Reading an antibody interface with a PilZ domain

An arginine stands on a strand of this PilZ domain-containing protein from Bradyrhizobium, with an acidic loop just along the chain and hydrophobic side chains nearby. The binder facing it is an antibody Fv. Every structure and outcome here is a computer prediction, and none is measured.

Target sequence: MVILPDRRKSARNPSLDDALIRFDDLSLCCVVRDITEDGAALWADQHSELPDRFTLIIPPSKTCLCSVVWRKGGWVGVKFVTE

Starting Fv: VH: QVQLQQSGAELVRPGTSVKVSCKASGYDVTRHDIEWIKQRPGQGLEWIGVIFFALGKANYNEKFRVKATLTADKSSSTAYMQLSSLTSDDSAVYFCARWPPDYWGQGTLVTVSA VL: DIVMTQAAPSVPVTPGESVSISCRSSKSFSHSKGDTQLFWFLQRPGQSPQVLIYRVSNRRSGVPDRFSGSGSGTAFTLRISRVEAEDVGVYYCMQGALLPLTFGSGTRLEIK

In silico complex, binder last:
Amino acid sequence: MVILPDRRKSARNPSLDDALIRFDDLSLCCVVRDITEDGAALWADQHSELPDRFTLIIPPSKTCLCSVVWRKGGWVGVKFVTE
Amino acid sequence: QVQLQQSGAELVRPGTSVKVSCKASGYDVTRHDIEWIKQRPGQGLEWIGVIFFALGKANYNEKFRVKATLTADKSSSTAYMQLSSLTSDDSAVYFCARWPPDYWGQGTLVTVSA
Amino acid sequence: DIVMTQAAPSVPVTPGESVSISCRSSKSFSHSKGDTQLFWFLQRPGQSPQVLIYRVSNRRSGVPDRFSGSGSGTAFTLRISRVEAEDVGVYYCMQGALLPLTFGSGTRLEIK
Repeated sequence: MVILPDRRKSARNPSLDDALIRFDDLSLCCVVRDITEDGAALWADQHSELPDRFTLIIPPSKTCLCSVVWRKGGWVGVKFVTE
Repeated sequence: QVQLQQSGAELVRPGTSVKVSCKASGYDVTRHDIEWIKQRPGQGLEWIGVIFFALGKANYNEKFRVKATLTADKSSSTAYMQLSSLTSDDSAVYFCARWPPDYWGQGTLVTVSA
Repeated sequence: DIVMTQAAPSVPVTPGESVSISCRSSKSFSHSKGDTQLFWFLQRPGQSPQVLIYRVSNRRSGVPDRFSGSGSGTAFTLRISRVEAEDVGVYYCMQGALLPLTFGSGTRLEIK
């Protein structure tokens, strides 16, 4: 059972699920789904360009180092790398 | 041609607010976030927070969560930082820099004086 | 928060000599070996900081090859060979992997 975002709000009115991915010199928008202590599923328009490791930033205060564990369609599953 | 142009120096009274601007040009602002950094005279660098043009949202250093408000106007490619309830501890040069921090604004001196 | 420590507040140098500036982090901030968002900046008097090195060892375009960065884990070094008068200023390390971004306290390079 795949959970896909039905619709994203415009950049003017981002949802609470909107987040940013940082790697190298880039910062890309994504949508966070199914977040737990250990990982999350992310929807990213440019998912094919994502490296296996990156930083996930969730406003207003959360940051995580991430490692990709699977890719499926526009979804990327990550685990959070502690310390 | 990447440029971050900051607003001019401010001389303000304690207890008031000030708003510093950082106008970006020469690149797509939705692909590079804007970081704000404080430097007191003769002191080191403190990260205040980041504003994301793509989301219109910000993350803050907890030390500055009450002091600073970061906003962005995508249509003018301008980021803003408002500092509230000013005290002498807020007297500093404030820089904007994009992410990654390969380009910095020239700095804005804020002086809080009675 | 990740604390970045530069133990030496200043380093005197004679032009033409080599110098090393150290930076330590309170914990590791890489996903894997060699993938570390560690930056070095130079701030000359009256100027904004400018990046010299990104991701530990990569020189920004236009930075002379006498600047080199190294390190892993929690310990990092900026090396400046054949120091020139224009290298005077304060050098900061910074980690860019987790928010808040955090800087070292700075190391002033002084010509003796």

Numbering runs sequentially along each chain. Binder residues carry HC (heavy chain) or LC (light chain), and unmarked ones, such as that arginine, R22, belong to the target. Each design is made from, and compared with, the best so far, called the parent.

Problem: What does HC N59M, in CDR-H2, do to the starting design?

Solution: Predicted affinity falls sharply. The asparagine rests against P59 and P60, whereas with methionine the model cannot place the antibody reliably. A longer, nonpolar side chain may fit poorly beside this proline loop.

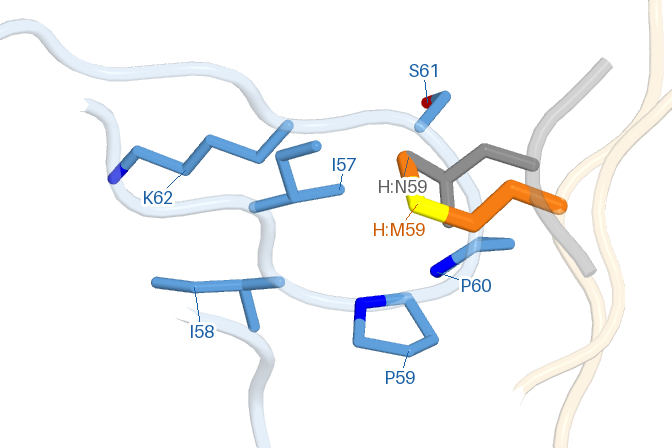
HC N59M beside target P59 and P60, with the old side chain gray, the new one orange and target residues blue. In every panel, a dashed line is a polar contact in that particular model; some don't hold up in repeat predictions, and the text doesn't count them.

Problem: How do HC P100K, LC S30I and LC L98E fare together?

Solution: The design comes out far behind in the prediction. In the parent, HC P100 touches D25, LC S30 grazes L65, and LC L98 lies against T63, C64 and L65. No dependable pose remains. Putting a charge on that largely nonpolar patch is a plausible cost, but no mutation is isolated.

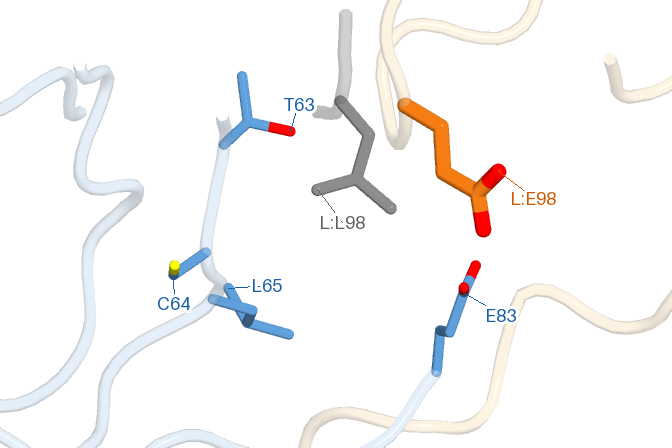
LC L98E with target T63, C64 and L65.

Problem: What follows from HC A58L in CDR-H2?

Solution: Predicted affinity decreases greatly. Both alanine and leucine only brush P59 and P60, and HC N59 even gains a hydrogen bond to the P60 backbone. The contacts do not explain the loss.

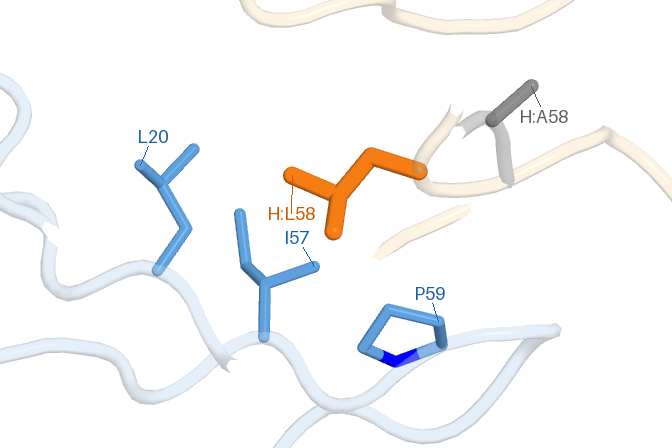
HC A58L with target L20, I57 and P59.

Problem: What happens when HC D33E, HC E35M and LC Q37D are combined?

Solution: There is a large fall in predicted affinity, and the complex becomes uncertain. In the parent, HC D33 and HC E35 form salt bridges with R22, HC D33 hydrogen-bonds to S27, and LC Q37 bonds to the D24 backbone. Methionine removes a partner for the arginine, and the new aspartate may repel the acidic loop, though these effects cannot be separated.

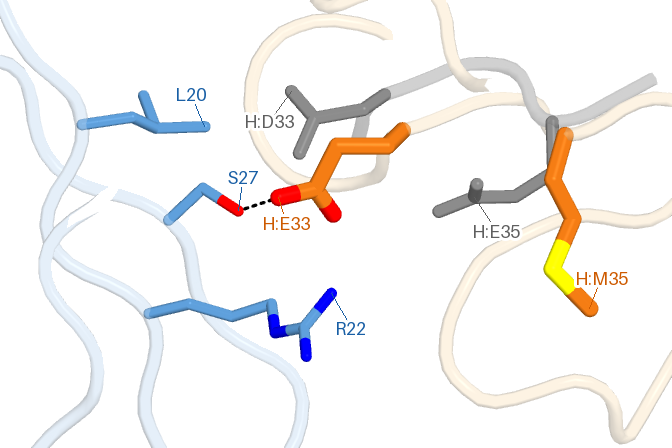
HC D33E and HC E35M with target L20, R22 and S27.

Problem: Where does the trio HC A54M, HC N59S and HC W99Y land?

Solution: It comes out behind in the prediction. HC M54 skims P14 as well as C29, HC S59 only grazes the prolines that asparagine lay against, and HC Y99 keeps tryptophan's contact with R22. The antibody shifts, gaining contacts at D17 and T55 but losing the R22 salt bridges and the S27 hydrogen bond. Those losses probably outweigh the gains.

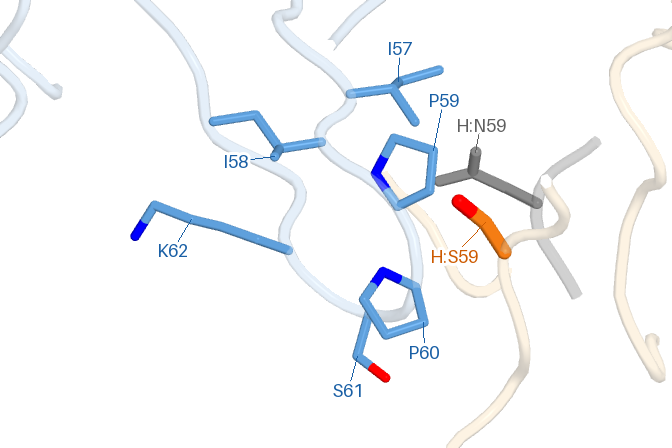
HC N59S with target I57, P59 and P60.

Problem: How does HC R31H, in CDR-H1, compare with the parent?

Solution: Predicted affinity decreases. Arginine hardly reaches L26, S27 and Q46, while histidine contacts L26, hydrogen-bonds to E49 and pairs backbones with S27. Elsewhere, LC H31 loses its packing on R53, but the contacts offer no clear explanation.

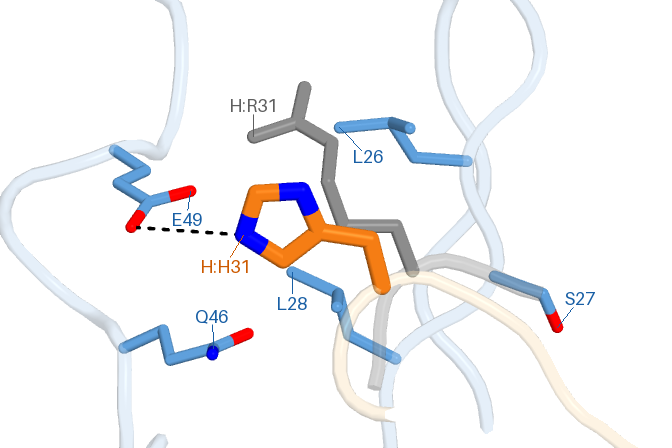
HC R31H with target L26, S27 and E49, the old binder laid onto the new pose.

Problem: What is the effect of HC W99T in CDR-H3?

Solution: Predicted affinity falls a long way. Tryptophan lies against R22, and with threonine no trustworthy binding arrangement emerges. An aromatic face suits arginine's flat, charged end, so the small side chain probably leaves it unsupported.

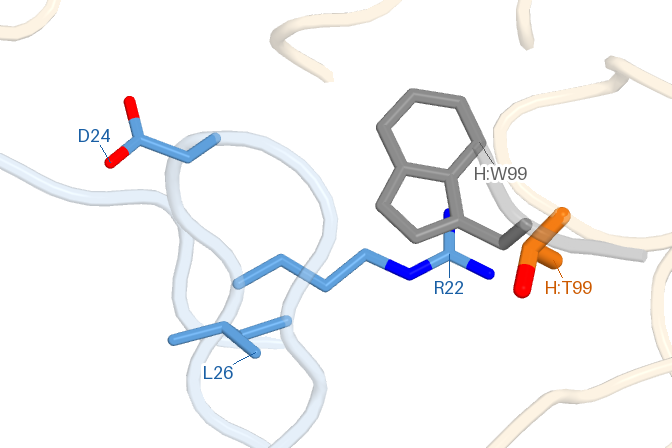
HC W99T with target R22, D24 and L26.

Problem: What about LC R55M in CDR-L2?

Solution: This design finishes behind the parent in the prediction. Arginine rests on D24, whereas methionine makes no lasting contact. The acidic loop appears to prefer a positive neighbor.

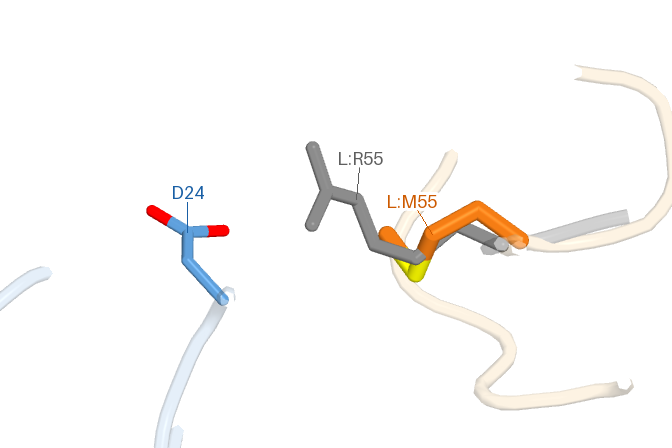
LC R55M with target D24.

Problem: How does isoleucine fare in CDR-H2, as HC N59I?

Solution: Predicted affinity decreases steeply. Asparagine's fit against P59 and P60 gives way to an unresolved pose. Together with methionine, this suggests that hydrophobic replacements suit the position poorly.

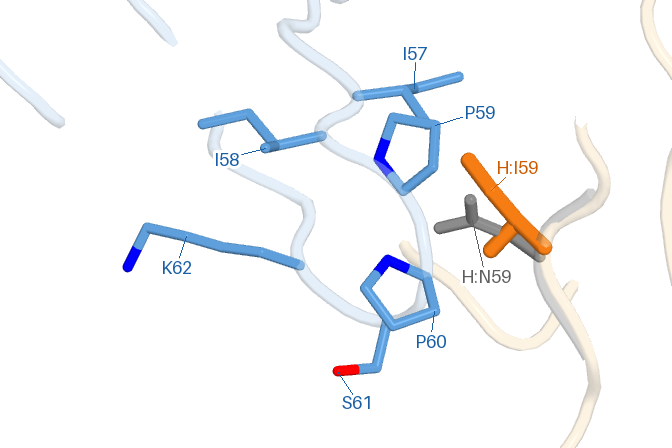
HC N59I near target P59 and P60, the variant laid onto the earlier design's pose.

Problem: What does HC D33L do in CDR-H1?

Solution: The prediction puts it far behind, with no reliable docking. Leucine can reproduce neither aspartate's salt bridge to R22 nor its hydrogen bond to S27, which probably accounts for the loss.

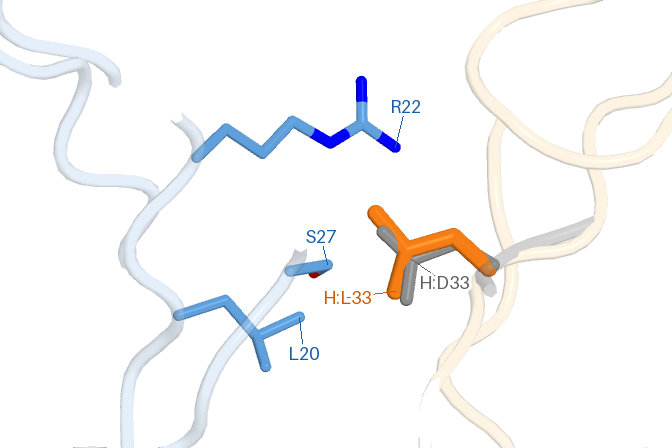
HC D33L near target R22 and S27, the variant laid onto the earlier design's pose.

Problem: And what does HC D33E do on its own?

Solution: Predicted affinity rises, and this design becomes the parent. Glutamate keeps the R22 salt bridge and S27 hydrogen bond, and its longer chain also lies along R22. HC L55 gains contact with P59. Extra reach with the same charge seems to help, so the earlier loss involving this mutation probably owes more to HC E35M, LC Q37D or the combination.

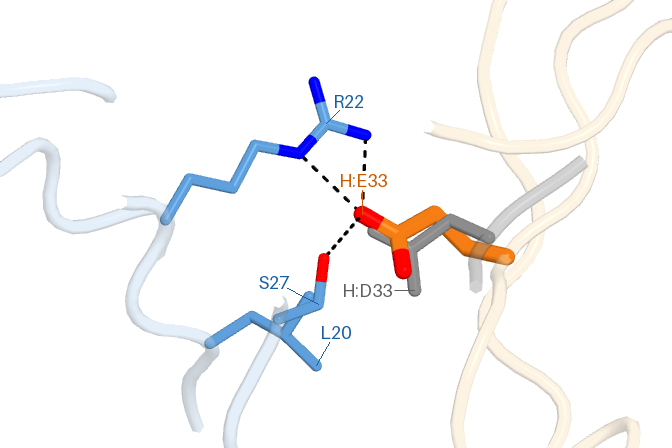
HC D33E with target L20, R22 and S27.

Problem: What comes of reversing a charge in CDR-L1 with LC D35K?

Solution: Predicted affinity increases, and the mutation is carried forward. Aspartate sits near the like charge of D24, while lysine leans on D24 and forms a salt bridge. Turning repulsion into attraction is the likely benefit. Nearby, LC S30 gains a hydrogen bond to R53, and LC H31 trades its packing on R53 for contacts with F54 and T55.

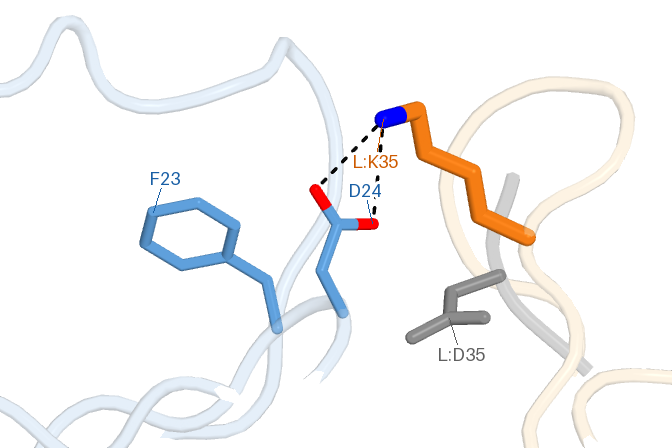
LC D35K with target F23 and D24.

Problem: How do HC F52I, LC A97L and LC L99H perform as a set?

Solution: They come out ahead in the prediction, and all are kept. HC I52 retains L20 but gives up phenylalanine's contacts with I57 and P59. In CDR-L3, LC L97 keeps its backbone hydrogen bond to T55 and now reaches L65, while LC H99 stays against I57 and T63 and adds a backbone hydrogen bond to T63.

Around them, HC E33 moves its packing from R22 to L20, HC L55 leaves L20 and P59, and HC N59 gains I57 and a bond to the S61 backbone. A closer fit along the target's strands may explain the gain, but no single mutation can take the credit.

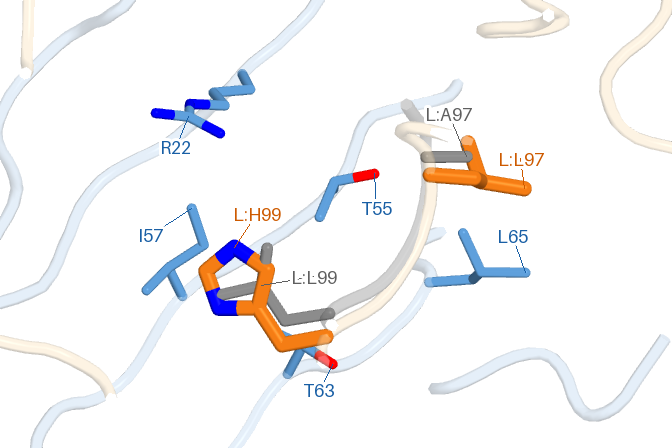
LC L99H and LC A97L with target T55, I57, T63 and L65.

Problem: What results from LC S28G, LC F29E and LC H31N in CDR-L1?

Solution: Predicted affinity is about the same, so the parent stays. The old residues only skim E83, with LC H31 also brushing R53, and the new ones make no steady contact. HC K57 loses a salt bridge to D18 without evident cost. This stretch appears peripheral in the current pose.

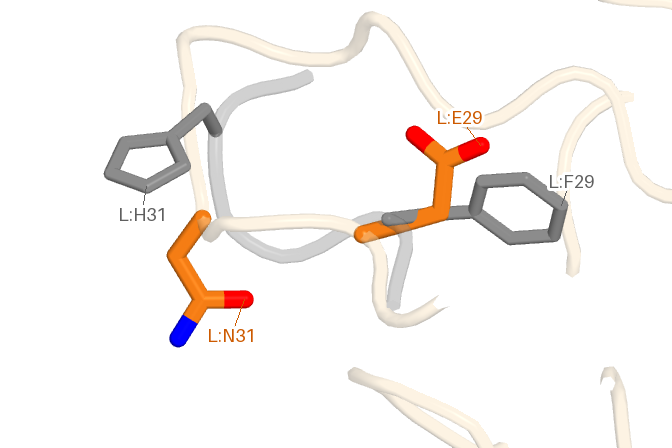
LC H31N and LC F29E, the old binder laid onto the new pose, with no target residue close enough to draw.

Problem: What does HC K57R bring to CDR-H2?

Solution: It comes out level in the prediction and is not kept. Arginine preserves lysine's contact with P59 but lacks the salt bridge to D18, again suggesting that this bridge contributes little.

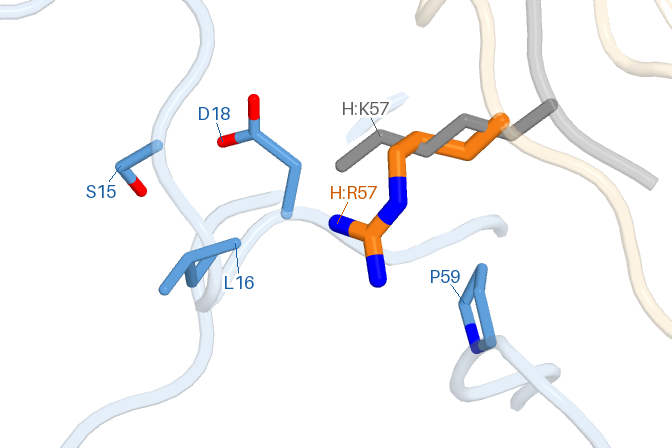
HC K57R with target D18 and P59.

Problem: How does LC H31S fare alone?

Solution: Predicted affinity hardly moves, and the parent is retained. Histidine's glancing contacts with R53 and E83 disappear with serine, so there is apparently little here to lose.

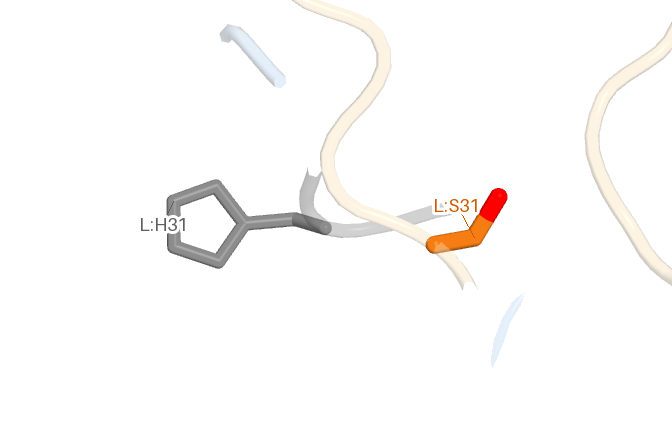
LC H31S, the old binder laid onto the new pose, with no target residue close enough to draw.

The best design overall carries HC D33E, HC F52I, LC D35K, LC A97L and LC L99H. It comes out far ahead of the start in the prediction, with a confidently modelled interface.

Final Fv: VH: QVQLQQSGAELVRPGTSVKVSCKASGYDVTRHEIEWIKQRPGQGLEWIGVIIFALGKANYNEKFRVKATLTADKSSSTAYMQLSSLTSDDSAVYFCARWPPDYWGQGTLVTVSA VL: DIVMTQAAPSVPVTPGESVSISCRSSKSFSHSKGKTQLFWFLQRPGQSPQVLIYRVSNRRSGVPDRFSGSGSGTAFTLRISRVEAEDVGVYYCMQGLLHPLTFGSGTRLEIK

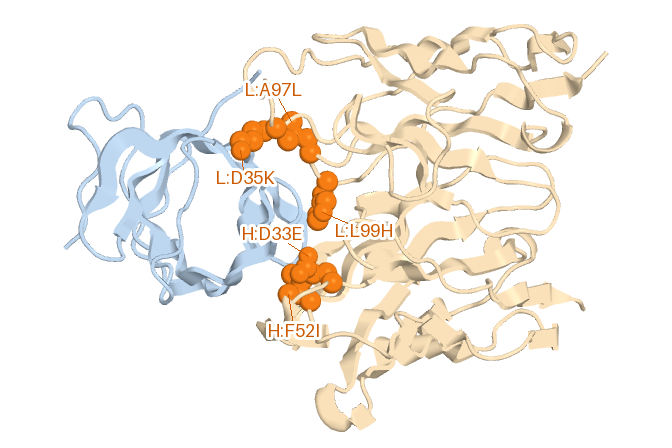
The final complex, with the target pale blue, the binder pale orange and side chains that differ from the start as orange spheres.

What does this target want? At R22, the predictions favor acidic partners and an aromatic face: glutamate at HC 33 and HC 35, and tryptophan at HC 99. At D24 and D25, they favor positive neighbors, LC K35 and LC R55, with LC Q37 bonding to the backbone.

The strand surface around I57, T63 and L65 is met by LC L97, LC L98 and LC H99, which combine close packing with backbone hydrogen bonds, while HC I52 covers L20. These are supported only in combination. Beside the proline loop, the predictions favor small HC A58 and polar HC N59, which bonds to the backbone of S61 and K62.

They disfavor larger hydrophobic residues at those two positions, histidine at HC 31, removing R22's acidic or aromatic partners, and placing an acid beside D24. LC 28, LC 29 and LC 31 appear tolerant in the final pose, and HC 57 accepts either lysine or arginine.